The binder covers a mostly helical surface, with an adjoining bit of strand, on a type II toxin-antitoxin RelE/ParE family toxin from Stomatobaculum longum. Hydrophobic side chains lie among polar and charged ones there.

Target sequence: MNQLHFSPSAQQDLLKIKQYIEEELRNPTAAESTVQRILQSLHILKQYAQAGTPLATLTAVKTDYRFITGGNYMSFYRIRQTDIYIDRILYSHRDYLRTLLQPAPSADNSDDEAETFH

Starting minibinder, 65 residues: SKMKYIDRLFDRIEELLRKKGDIEGIREARAYRRKVEKSNLSEREKFNIIIELYEIIIDIEEENQ

All structures and binding outcomes here are computed predictions, not laboratory measurements.

The binder's third helix rests F47, I51, Y54 and I58 against a patch that includes target F6, L14, V35 and L39, while its first helix reaches target K18, E32 and Q36. Each variant mutates the incumbent, the best binder so far, and is compared with it.

## Variant 1: E61H

In helix 3, E61 hydrogen-bonds to target Q36. Histidine here is predicted to diminish binding sharply. H61 only grazes Q36, and binder R8 loses its salt bridge to target E32. The ring probably cannot reproduce glutamate's bonding geometry.

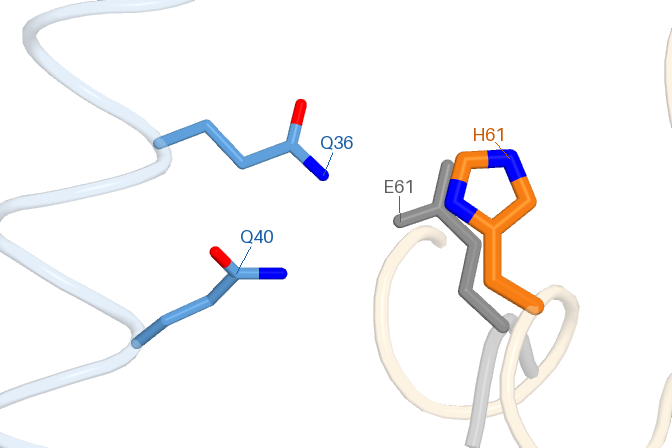
E61H near target Q36 and Q40, with the old side chain gray, the new one orange and target residues blue. Each close-up shows one of several predicted models, with close polar atoms joined by dashes; the discussion ignores those that don't recur across predictions.

## Variant 2: F47Y and E62T

F47 nestles against target F6, Q11, L14 and L15, while E62, further along helix 3, brushes target H43. The pair is expected to hurt badly. No reliable binding arrangement emerges. A hydroxyl may suit F47's greasy surroundings poorly, though either mutation could be responsible.

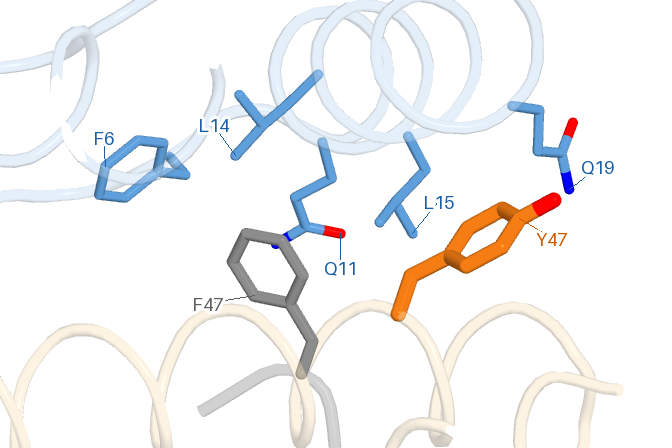
F47Y with target F6, Q11, L14 and L15.

## Variant 3: F47S and E55R

The same phenylalanine changes along with E55, which forms a salt bridge from helix 3 to target K46. This is predicted to be very damaging, and the binder's placement becomes uncertain. Plausibly, serine leaves a hydrophobic gap while arginine repels K46.

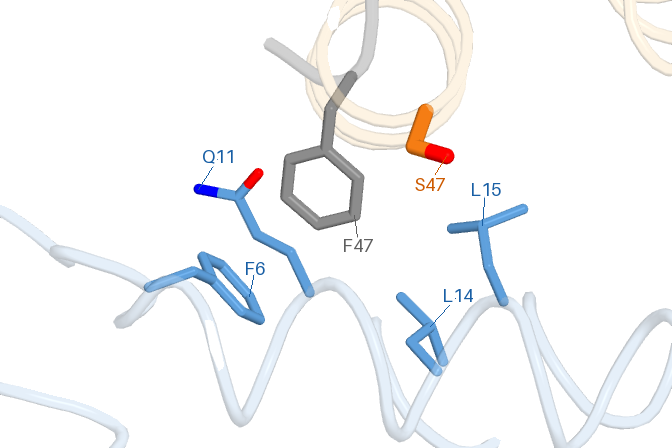
F47S with target F6, Q11, L14 and L15.

## Variant 4: L9H

L9, in helix 1, has no consistent partner on the target. Histidine is predicted to destabilize the complex greatly, leaving no trustworthy model. Contacts do not explain this; leucine may support the binder's own fold.

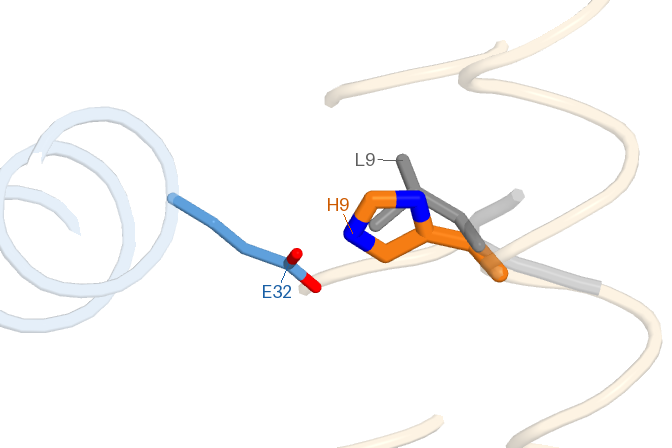
L9H with target E32.

## Variant 5: Y5D

Y5, in helix 1, leans against target K18. With aspartate, the design is predicted to bind more tightly and becomes the incumbent. D5 forms a salt bridge with K18, and binder Y54 gains contact with target E32. The charge pairing apparently outweighs the nearness of acidic target E22.

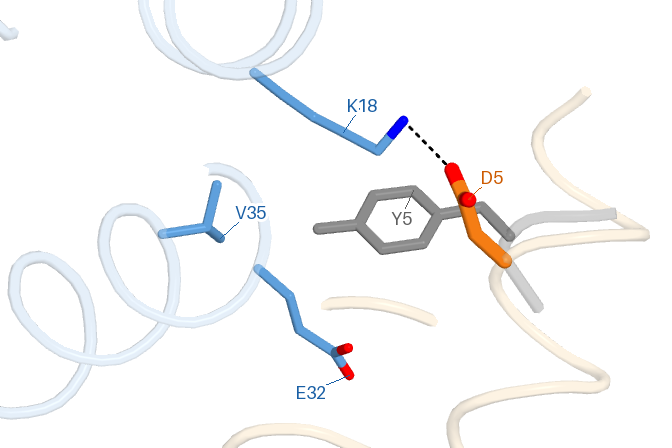
Y5D with target K18, E32 and V35.

## Variant 6: I57W and I58T

In helix 3, I57 skims target Q36, and I58 sits against target L39, Q40 and H43. Replacing both is predicted to diminish binding severely. The binder docks differently, with W57 against target Y96, T99 and L100, and T58 against target H93 and Y96. Added bulk and lost hydrophobic surface may spoil the original fit.

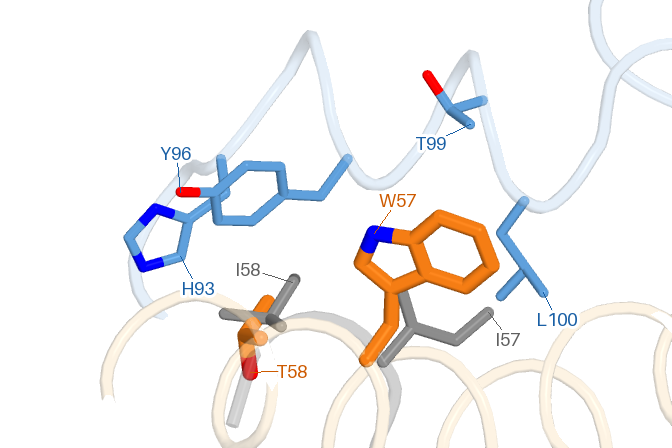
I57W and I58T with target H93, Y96, T99 and L100, the old binder superimposed on the new pose.

## Variant 7: K2S and R12E

In helix 1, K2 touches target L15, while R12 makes a salt bridge to target E32 and a hydrogen bond to target Q36. The variant is predicted to bind far more weakly. Neither new residue holds a contact, and although binder Y54 now hydrogen-bonds to E32, binder D5 lies near that acid. Excess negative charge is a likely problem.

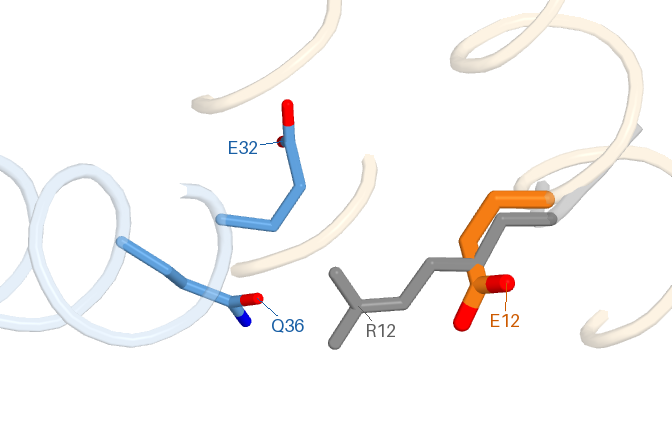
R12E with target E32 and Q36.

## Variant 8: R12K

Lysine replaces the arginine that links target E32 and Q36. This is expected to hurt greatly. K12 engages neither consistently, though binder Y54 gains a hydrogen bond to E32. Positive charge alone seems insufficient: arginine's longer, forked side chain can serve both partners.

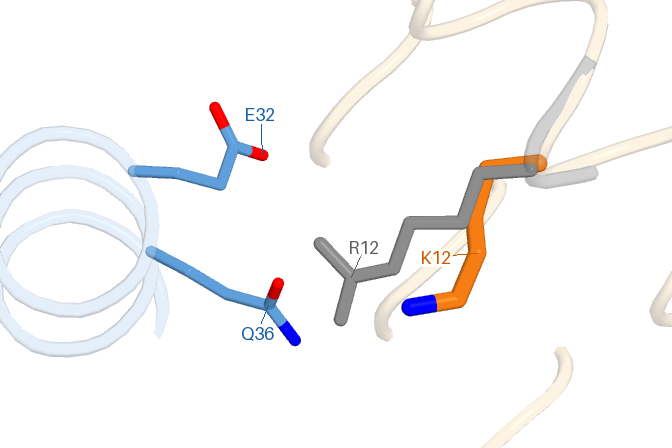
R12K with target E32 and Q36.

## Variant 9: K2Y and I51V

K2 contacts target L15, and I51, in helix 3, lies against target F6 and L39. Together the mutations are predicted to boost binding, and both are kept. Y2 hydrogen-bonds to target Q11, while V51 retains only F6. Binder R44 gains hydrogen bonds to Q11 and the F6 backbone, and binder E55 meets target H43. The binder may settle more snugly, but neither mutation can be credited alone.

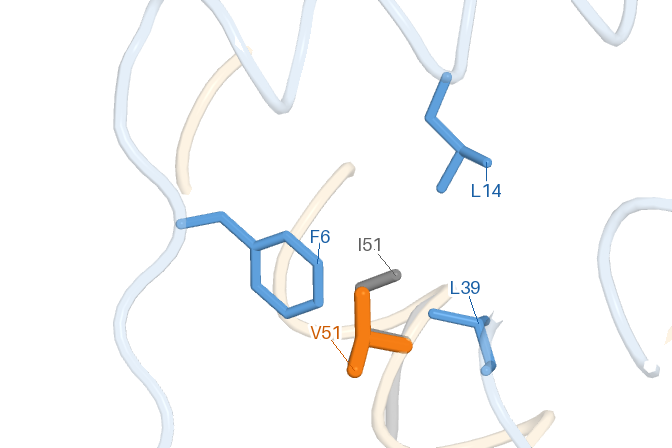
I51V with target F6, L14 and L39.

## Variant 10: E61Q

The glutamate bonded to target Q36 becomes its neutral amide. The change is predicted to be damaging. Q61 preserves the hydrogen bond, but binder I58 loses target L39. A charged acceptor may anchor this end of the helix better.

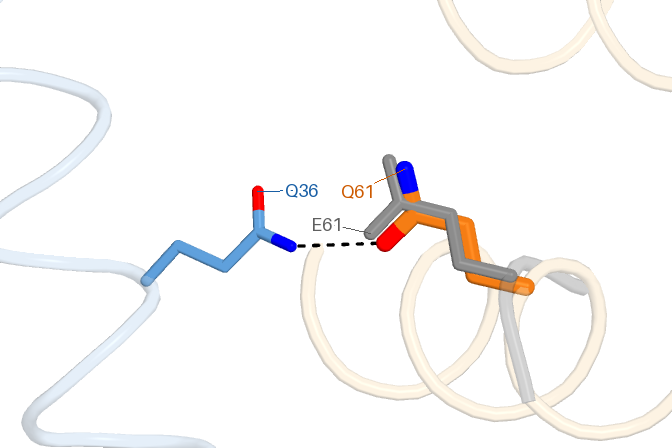
E61Q with target Q36.

## Variant 11: R12A and I58V

In the incumbent, R12 hydrogen-bonds to target Q36, and I58 contacts target Q36, L39, Q40 and H43. Shortening both is predicted to destabilize the complex severely. No dependable pose results, perhaps because both helices lose an anchor.

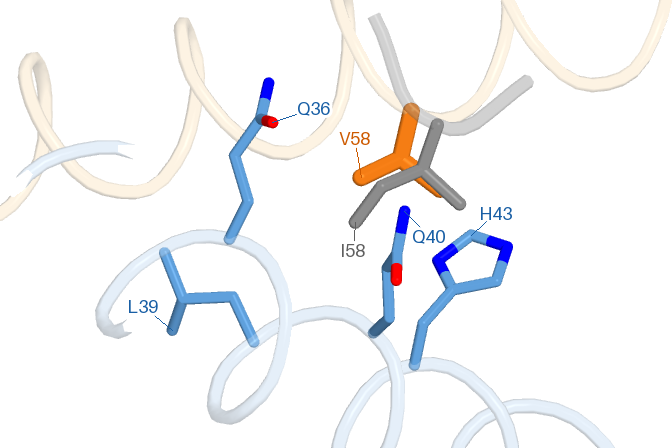
I58V with target Q36, L39, Q40 and H43.

## Variant 12: I57A

I57 makes only glancing contact with target Q36. With alanine, the binder is predicted to bind much more weakly and cannot be placed reliably. So small a contact hardly explains this; isoleucine may brace the binder's helices.

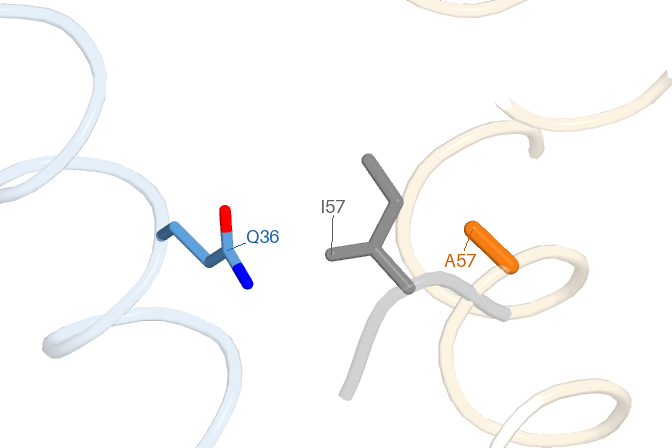
I57A with target Q36.

## Variant 13: R8K and Y54K

R8, in helix 1, pairs with target E32 but lies near positive target K18. Y54, in helix 3, covers target E32, V35, Q36 and L39. The lysines are expected to hurt substantially. K8 disengages, while K54 forms a salt bridge with E32 and keeps V35 and L39. The binder shifts: its F47 reaches target L15 and K18 and its D59 pairs with target K46, but its Y2, D5 and R12 lose their polar bonds. Those helix 1 losses probably outweigh the gains.

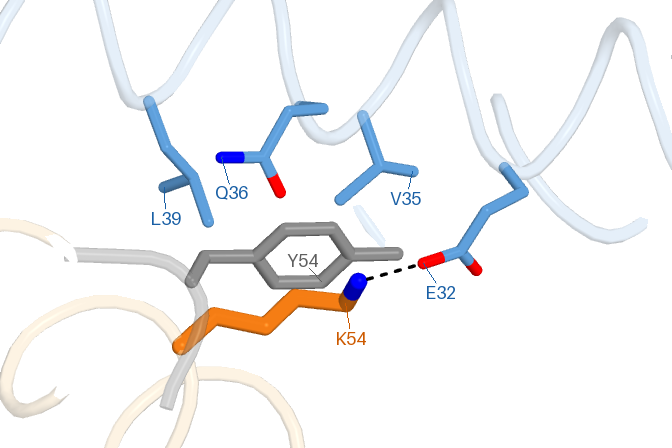
Y54K with target E32, V35, Q36 and L39.

## Variant 14: R8H and E55S

R8, near target K18 and E32, now changes with E55, which touches target H43 and pairs with target K46. The combination is predicted to be advantageous and becomes the incumbent. Hydrogen bonds replace the salt bridges, from H8 to E32 and from S55 to H43 and K46. Less repulsion from K18, a better fit for serine, or both may contribute.

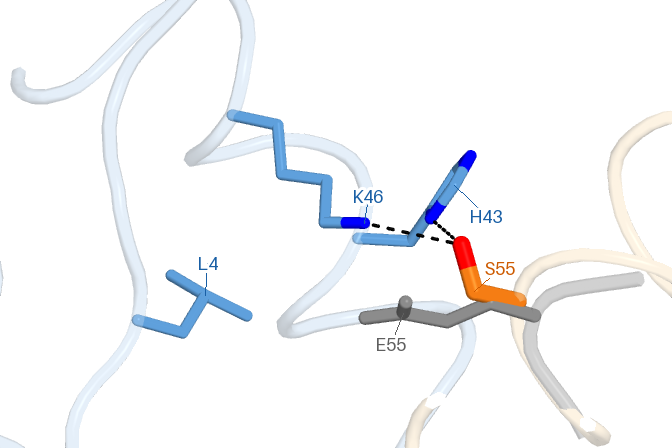
E55S with target L4, H43 and K46.

## Variant 15: R12P and I58V

R12 engages target E32 and Q36, and I58 rests on target L39, Q40 and H43. These mutations are predicted to diminish binding steeply, with no credible docking. Proline removes arginine's bonds and probably distorts helix 1, so valine's share is unclear.

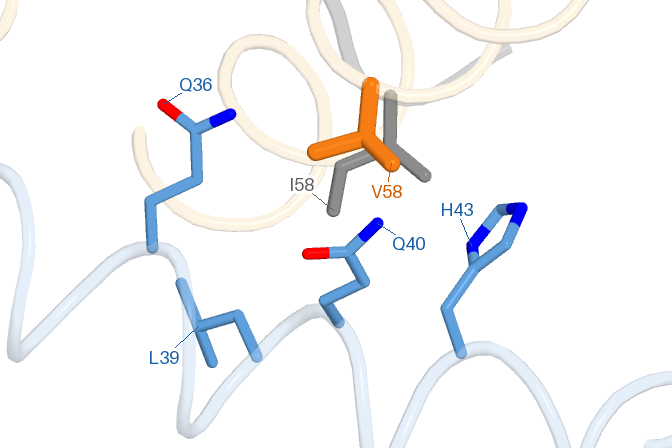
I58V with target Q36, L39, Q40 and H43, the variant superimposed on the earlier design's pose.

## Variant 16: R12Y and S55Q

The same arginine is replaced alongside S55, the partner of target H43 and K46. The result is predicted to be highly damaging, and the interface is left unresolved. Tyrosine cannot form a salt bridge with target E32, and glutamine may crowd serine's site.

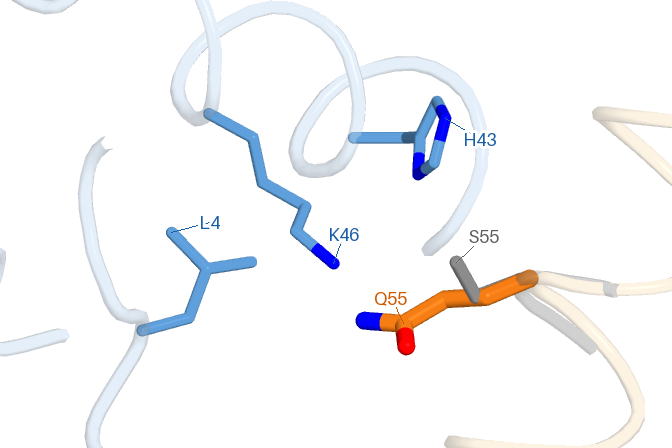
S55Q with target L4, H43 and K46.

## Variant 17: Y2F and I58L

Y2 hydrogen-bonds to target Q11, and I58 meets target L39, Q40 and H43. Far weaker binding is predicted for this pair. F2 lies against target L15 and K18 instead, and L58 loses L39. The bonds from binder S55 to target H43 and binder E61 to target Q36 also disappear. The hydroxyl, isoleucine's branching, or both seem to matter.

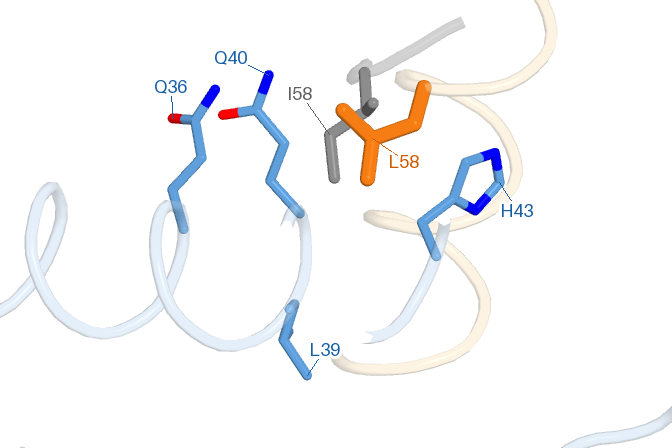
I58L with target Q36, L39, Q40 and H43.

## Variant 18: F47Y

F47, against target F6, Q11 and L14, now changes alone. Tyrosine is predicted to destabilize the complex greatly, and no convincing pose remains. The added hydroxyl is enough, probably because it is costly to bury here.

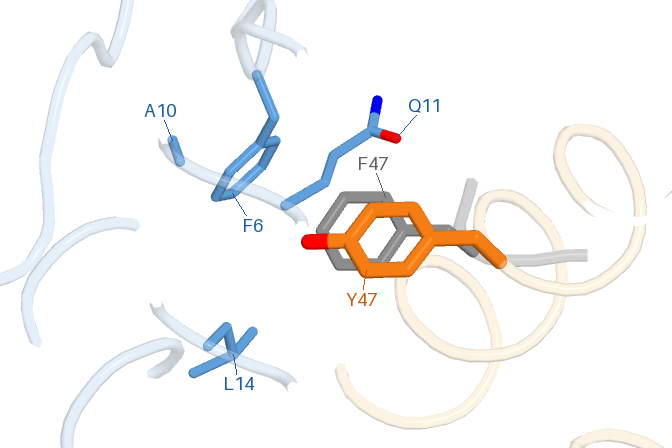
F47Y with target F6, A10, Q11 and L14.

## What the target wants

The best design carries K2Y, Y5D, R8H, I51V and E55S. It is predicted to bind far more tightly than the start, with a confidently modelled interface.

Final sequence: SYMKDIDHLFDRIEELLRKKGDIEGIREARAYRRKVEKSNLSEREKFNIIVELYSIIIDIEEENQ

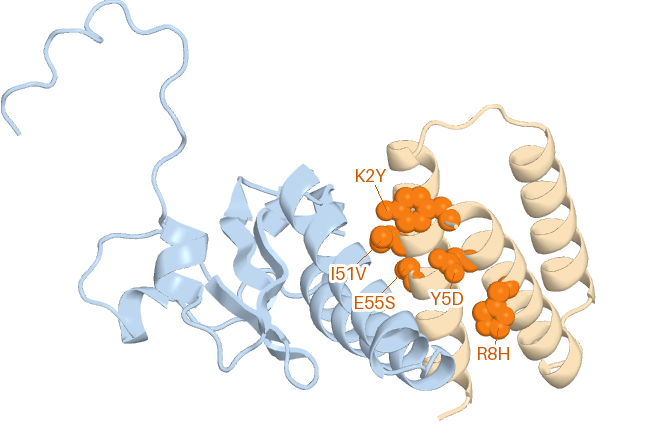
The final complex, with the target pale blue, the binder pale orange and side chains that differ from the start as orange spheres.

The predictions favor a hydrophobic stripe along binder helix 3: F47 and V51 at target F6, Y54 over target V35 and L39, and I58 at target L39, Q40 and H43.

Around it, they favor well-matched polar groups. Binder Y2 and R44 bond to target Q11, and an acid at binder position 5 pairs with target K18. Binder H8 and R12 engage target E32, binder R12 and E61 hold target Q36, and binder S55 and D59 bond to target H43, with the serine also reaching target K46. The gains at binder positions 2, 8, 51 and 55 are supported only as pairs.

The predictions argue against adding a hydroxyl to binder F47, replacing R12 even with lysine, or neutralizing E61. Every variant altering I58 also fares poorly, though always with a second mutation. Binder L9 and I57 appear best left large and hydrophobic, despite having little contact with the target.